User: My target is a group II intron maturase-specific domain-containing protein from Sutterella wadsworthensis: MNRSKSGLFRPSKSKFLGYTFVGTSGAPRVAKASFARLMYKLRPILRRGRGRSLLGTIKALTMILRGWRTYYALDDRKAVFERIDIHIRRHLRKLVWRAWKRPTTRERELRRRGLPSEQAWKSSVNGRGPWWNANAPHMLKAFPNNVFRRMGLYSLLSKA

My starting minibinder is: MSDEELDRRFEEVYDKTYDLAFKAFFAKLEKKSGNFKNFDKYVDQFFKRFYELLEEAARRLEKR

Folding the sequences together gives this model.
Amino acid sequence: MNRSKSGLFRPSKSKFLGYTFVGTSGAPRVAKASFARLMYKLRPILRRGRGRSLLGTIKALTMILRGWRTYYALDDRKAVFERIDIHIRRHLRKLVWRAWKRPTTRERELRRRGLPSEQAWKSSVNGRGPWWNANAPHMLKAFPNNVFRRMGLYSLLSKA
Amino acid sequence: MSDEELDRRFEEVYDKTYDLAFKAFFAKLEKKSGNFKNFDKYVDQFFKRFYELLEEAARRLEKR
Repeated sequence: MNRSKSGLFRPSKSKFLGYTFVGTSGAPRVAKASFARLMYKLRPILRRGRGRSLLGTIKALTMILRGWRTYYALDDRKAVFERIDIHIRRHLRKLVWRAWKRPTTRERELRRRGLPSEQAWKSSVNGRGPWWNANAPHMLKAFPNNVFRRMGLYSLLSKA
Repeated sequence: MSDEELDRRFEEVYDKTYDLAFKAFFAKLEKKSGNFKNFDKYVDQFFKRFYELLEEAARRLEKR
């Protein structure tokens, strides 16, 4: 609402059912605000994972994703939802790699997830950081989409 | 550079890159108001641009 009162709690601009303006502008404005709000909520969890296990991180993400998908029942924009799901999974793989501090830990965990010993070792000592490794073949093989789903990660592409 | 320092610098670059890419995305979306005709395209461009910039920045940090 643009009726300027003194406080910052004017319902038209603060928040109302998770929108800046519920029922004001058309679908593009609602989609923009909804997307922005989701990305802001995800950002702190995806950046650090500080103090959380992988499972705890997935639980936190799922709470946000499920609430967002249900509450903002926007158009079924599968391409947008898929891009967000991909974004989330890369960050989860980044956090996993970052948590594997030593090459021997990396090798063991990659072998446990199906990589041959030589490939697991070469990947473990490749000298690249967590972001690069998060999208590298060895991590995509070790953490395919279904691994995260079995751990409880909500997919925006699931039937809502 | 230690792994801890590399991580710290990566997170700073991440924040700056994210803010820049997100601002550019919303500037485009503001200019192209209307139906959802180009929303999917701009979301895709945001992720592509953000990841490309972040990958390049991360690579530079890793060489140090």

How does it sit?

Reply: All structures and binding effects here are computed, not measured. The binder lays two helices across an arginine-rich, mostly helical surface. Its Phe22 and Phe47 cover target Phe35 and Met39, its Phe10 and Leu54 meet target Trp131, and its acidic residues pair with the arginines. Each mutant is compared with the parent, the best design so far.

User: Tell me whether Asp15Ala/Phe39Leu/Tyr51Phe affects binding.

Reply: It seems to: predicted binding weakens sharply, with no reliable placement. The replacements remove the charge pairing with target Arg43 and Arg47, the ring against target Phe35, and the hydroxyl bonding to target His87. Any could matter.

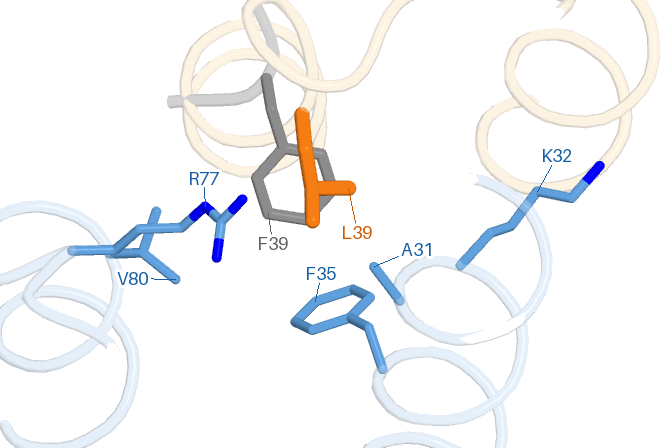
Phe39Leu near target Ala31, Phe35 and Val80, with the old side chain gray, the new orange and target residues blue. Here and below, any dashes link polar atoms that lie close in one sampled model; the discussion ignores those that don't recur across predictions.

User: Predict the consequence of Glu11Tyr/Val43Tyr for target engagement.

Reply: Probably much weaker engagement, and the pose is uncertain. Tyrosine cannot reproduce Glu11's salt bridges to target Arg47 and Arg98, and may be too bulky where Val43 meets target Phe35 and Val80.

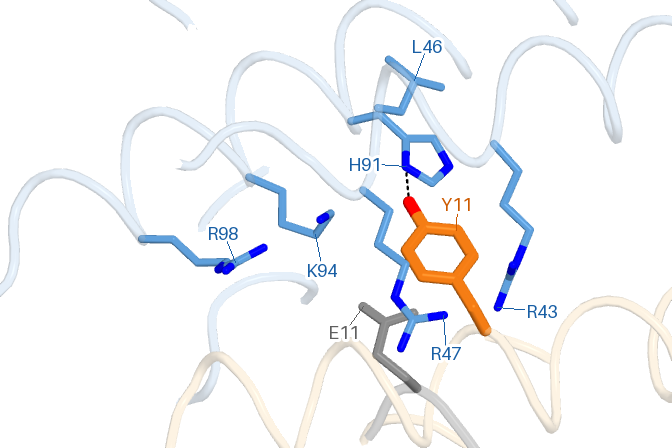
Glu11Tyr near target Arg47, Lys94 and Arg98.

User: Would Glu11Val/Glu55Lys be a stronger or weaker candidate?

Reply: Far weaker, it seems, without a dependable pose. Glu11's charge goes again, and lysine replaces the acid paired with target Arg90, plausibly inviting repulsion.

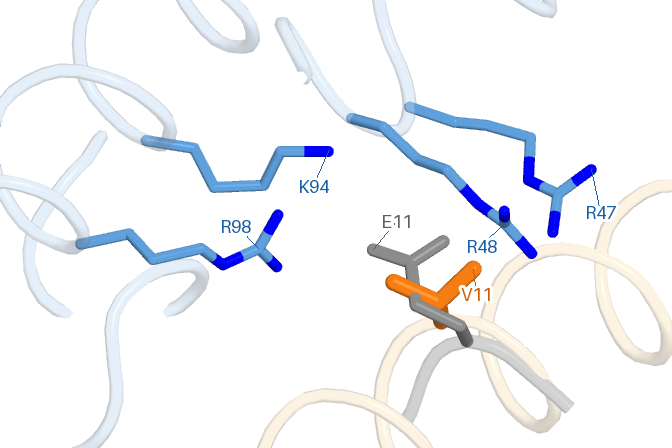
Glu11Val overlaid on the parent's pose, near target Arg47 and Arg98.

User: Could Gly34Ile/Tyr51Leu/Leu54Ile weaken the interaction?

Reply: Yes, it likely does. Binder Leu51 and Ile54 still touch target Trp131, but the hydrogen bond to target His87 disappears, a possible cause. Loop position 34 only grazes target Pro28 either way.

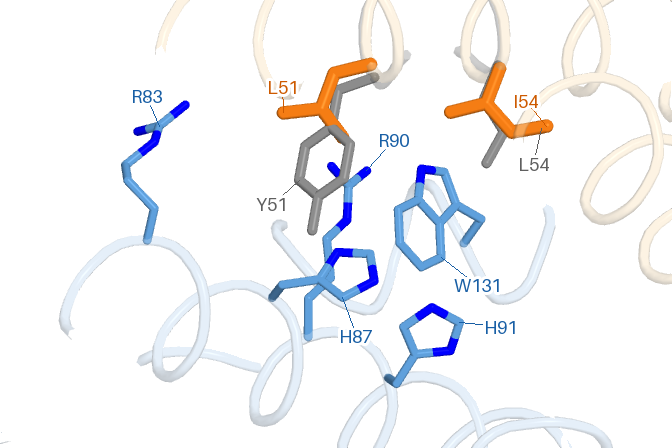
Tyr51Leu/Leu54Ile near target His87 and Trp131.

User: Would Asp15Asn/Phe36Tyr count as affinity-maturing?

Reply: No, predicted affinity erodes badly. Binder Asn15 hydrogen-bonds to target Arg43 but loses the salt bridges to it and Arg47. Binder Tyr36 leaves target Ala27 and gains a hydrogen bond to Arg77. Neutral bonds may be poor substitutes for charge pairing here.

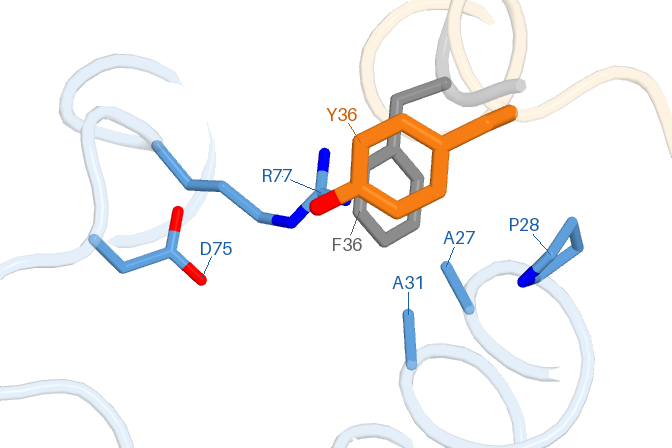
Phe36Tyr near target Ala27, Pro28 and Arg77.

User: Does Asp40Val/Tyr51Asn affect binding?

Reply: Apparently: modelled binding falls steeply, and no convincing pose emerges. Valine cannot keep Asp40's salt bridge to target Arg77, and asparagine lacks the ring that reached target His87 and Trp131.

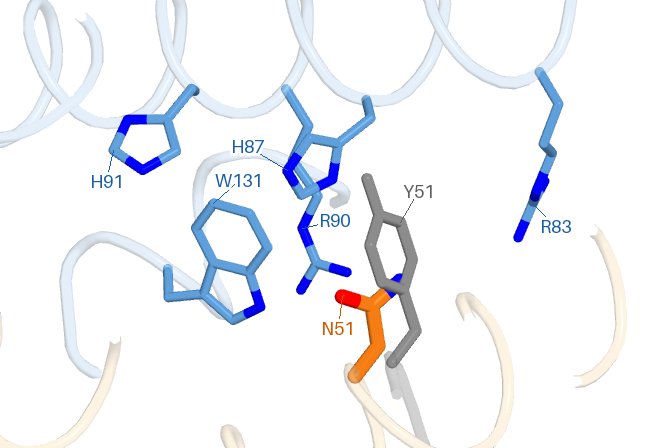
Tyr51Asn near target His87 and Trp131.

User: What should Phe22Met/Tyr51Asp/Glu55Phe do to engagement?

Reply: Probably little. Binder Met22 keeps only target Met39, and Phe55 swaps the bridge to target Arg90 for packing against Trp132. Binder Asp51 gives up the tyrosine's contacts but pairs with target Arg83 and Arg90, perhaps compensating. The parent stays.

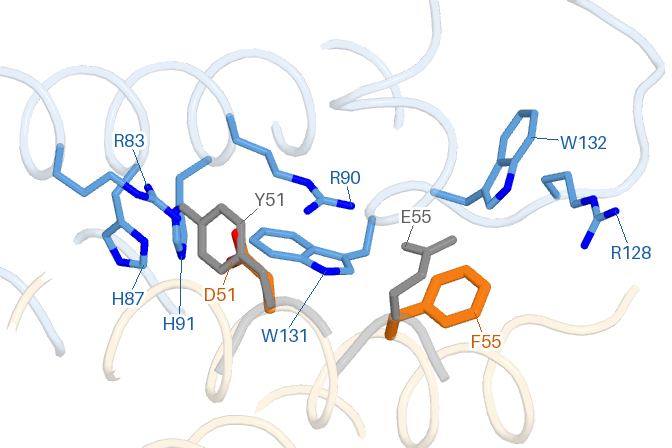
Tyr51Asp/Glu55Phe near target Arg83, Arg90 and Trp132.

User: Is Tyr14Phe/Phe26His a stronger or weaker candidate?

Reply: Much weaker, by prediction. Binder Phe14 still touches target His91 but loses the hydrogen bond to it and the packing against Arg47. Binder His26 keeps target Lys32 and loses Ala36. The missing hydroxyl is one suspect.

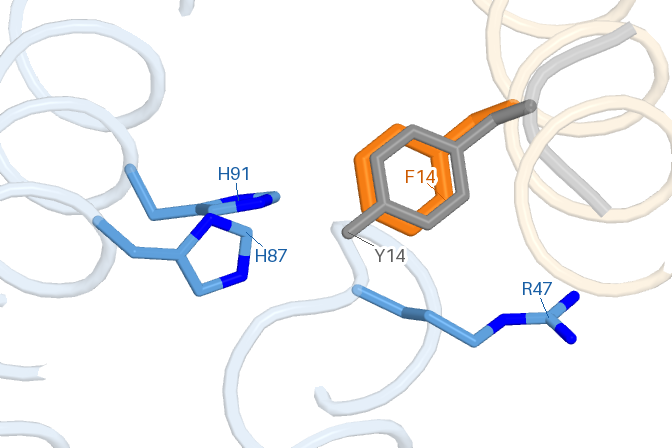
Tyr14Phe near target Arg47 and His91.

User: Could Tyr18Glu/Glu30Met weaken the interaction?

Reply: Yes, probably severely; the binder finds no trustworthy position. The ring lying against target Arg43 goes, as does the acid paired with target Lys32. Adding an acid beside an arginine is apparently no guarantee.

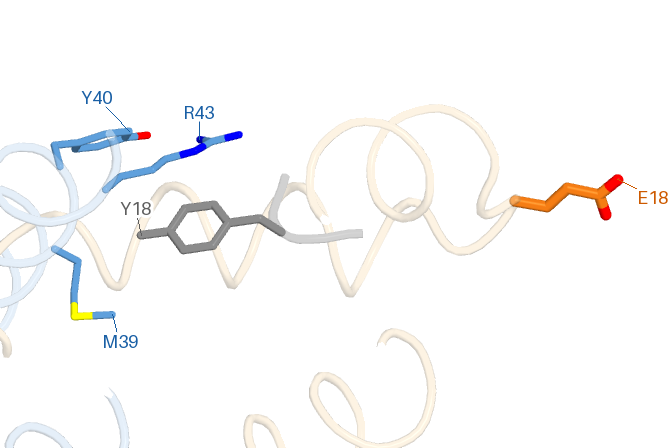
Tyr18Glu overlaid on the parent's pose, near target Met39, Tyr40 and Arg43.

User: Would Asp3Glu/Phe22Met/Phe26Lys be affinity-maturing?

Reply: Yes, predicted affinity improves, making this the parent. Asp3 had no stable partner, whereas the longer glutamate reaches target Arg106. Binder Met22 retains target Ala36 and Met39, while Lys26 trades target Lys32 and Ala36 for packing and a hydrogen bond with Tyr40. The new polar contacts may help, though no replacement is isolated.

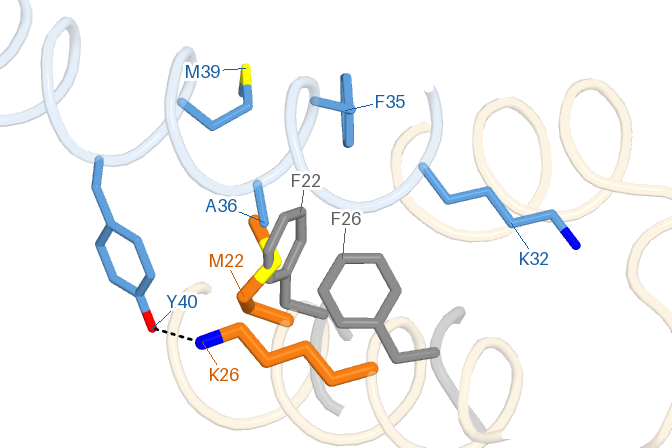
Phe22Met/Phe26Lys near target Ala36, Met39 and Tyr40.

User: Tell me whether Asn35Glu/Phe50Leu affects binding.

Reply: It seems to: computed binding drops greatly, leaving the pose unresolved. Binder Asn35 and Phe50 only brush target Lys32 and His87, respectively, so the contacts don't explain it.

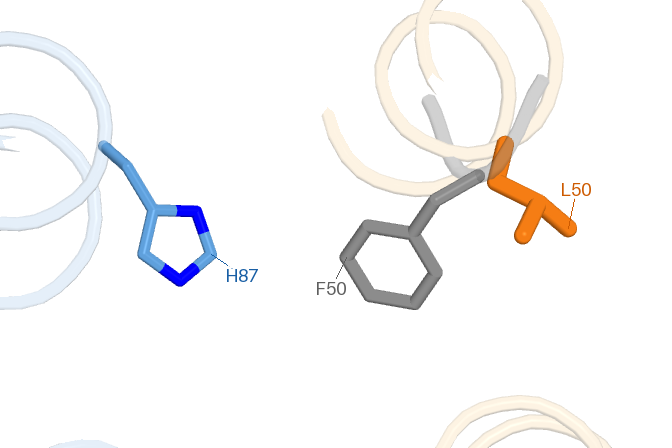
Phe50Leu overlaid on the parent's pose, near target His87.

User: Predict how Tyr18Pro/Asp19Tyr/Leu54Gln changes engagement.

Reply: Probably far weaker engagement, with no credible pose. Proline may disrupt the first helix where Tyr18 lay against target Met39 and Arg43. Asp19's charge beside target Arg43 also goes, and a polar side chain replaces the leucine against target Trp131.

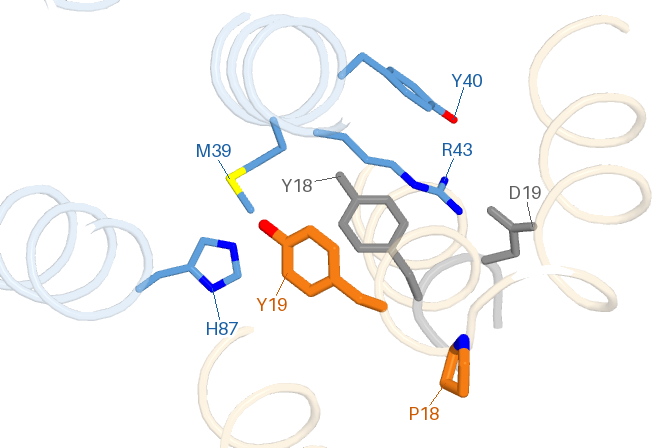
Tyr18Pro/Asp19Tyr overlaid on the parent's pose, near target Met39 and Arg43.

User: Would Tyr14Met/Tyr51Asp/Glu62Ala be stronger or weaker?

Reply: Much weaker, it seems, and its placement is unreliable. It removes the tyrosines that hydrogen-bond to target His91 and His87, plus the acid paired with target Arg128. Asp51 was tolerated earlier, so its companions may matter.

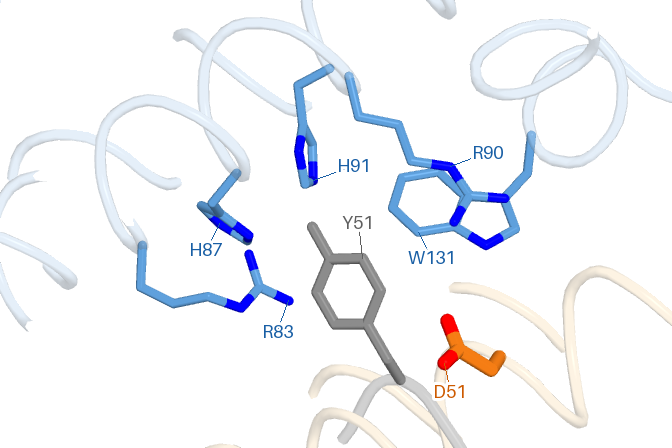
Tyr51Asp overlaid on the parent's pose, near target His87, Arg90 and Trp131.

User: Could Phe10Met/Tyr18Phe weaken the interaction?

Reply: Unlikely; it should strengthen it, and this mutant becomes the parent. Binder Met10 keeps target Trp131. Phe18 loses a hydrogen bond to target Met39's backbone but adds Tyr40 to its packing against Met39 and Arg43, suggesting the ring matters more than the hydroxyl. Binder Glu3 also gains target Trp97 and Gly129. Either replacement could be responsible.

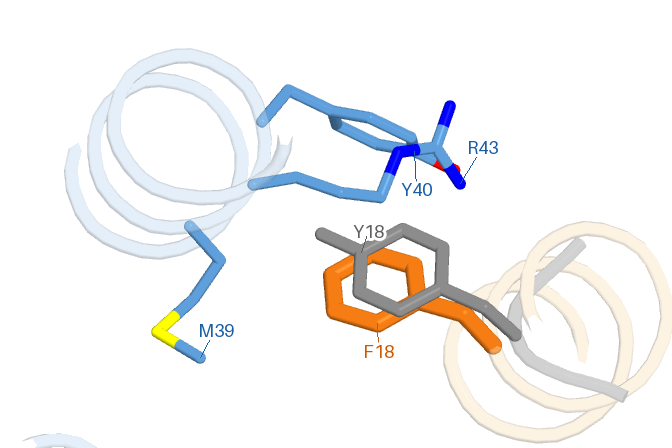
Tyr18Phe near target Met39, Tyr40 and Arg43.

User: Is Asn35Ser/Tyr51Asp/Glu62Ala affinity-maturing?

Reply: No, predicted affinity stays about flat, so the parent remains. Binder Asp51 exchanges hydrogen bonds with target His87 and His91 for a bridge to Arg90. Binder Ala62 loses target Arg128, and Ser35 merely skims target Pro28. This casts suspicion on Tyr14Met in the earlier Asp51/Ala62 mutant, although the parents differ.

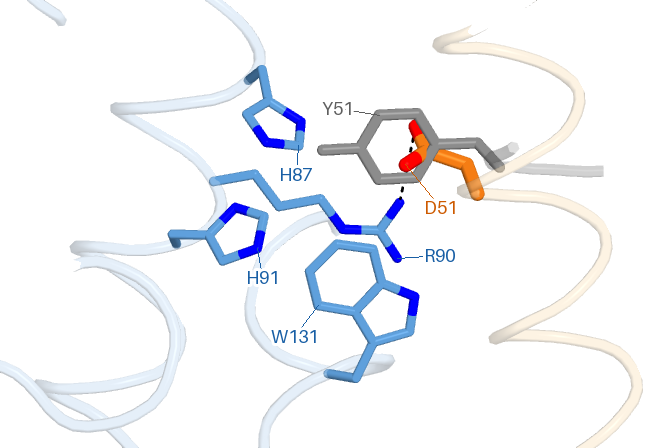
Tyr51Asp near target His87, Arg90 and His91.

User: Does Tyr14Met/Glu30Asp/Val43Ala affect binding?

Reply: It appears to: modelled binding weakens. Binder Met14 keeps target Trp131 but loses Arg43, Arg47 and His91. The shorter Asp30 no longer bridges to target Lys32, while Ala43 still meets target Phe35 and Val80. Losing the tyrosine again looks costly, though it never changes alone.

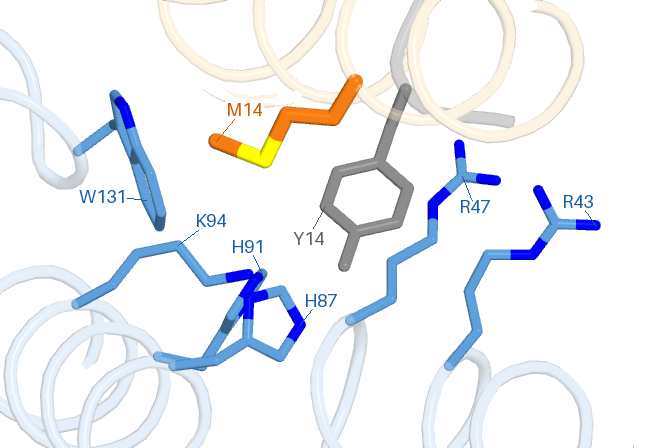
Tyr14Met near target Arg43, Arg47, His91 and Trp131.

User: Which design comes out best?

Reply: The one carrying Asp3Glu/Phe10Met/Tyr18Phe/Phe22Met/Phe26Lys, predicted to bind better than the start, with a confidently modelled interface: MSEEELDRRMEEVYDKTFDLAMKAFKAKLEKKSGNFKNFDKYVDQFFKRFYELLEEAARRLEKR

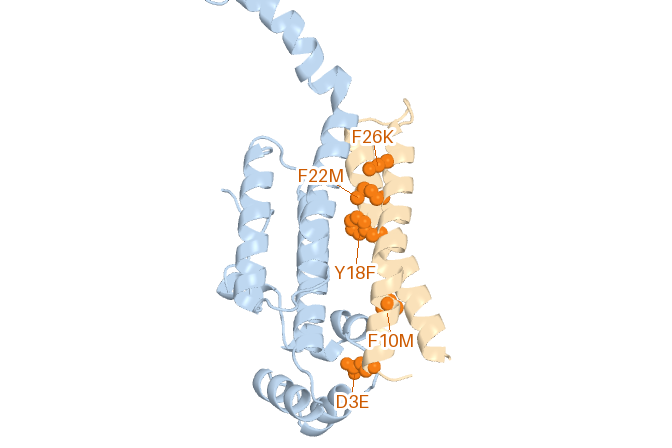
The final complex, with the target pale blue, the binder pale orange and changed side chains as orange spheres.

User: What does this target want from a binder?

Reply: The predictions favor hydrophobic packing bordered by acids, though every mutant combines replacements, so individual roles are inferred. Binder Glu11 and Asp15 pair with target Arg43, Arg47 and Arg98, supported by binder Glu3, Asp19, Glu30 and Asp40 facing target Arg106, Arg43, Lys32 and Arg77.

On the binder, position 14 favors tyrosine, bonded to target His91, and position 18 an aromatic ring against target Met39 and Arg43. Binder Phe39, Val43 and Phe47 cover the patch around target Phe35 and Val80, while Met10 and Leu54 meet target Trp131. Methionine fits at binder position 22, lysine at 26, and position 51 takes tyrosine or, in some combinations, aspartate near target Arg90.

The predictions argue against neutralizing binder positions 11 or 15, replacing Tyr14, putting proline or glutamate at 18, crowding 43, or placing a positive charge opposite target Arg90.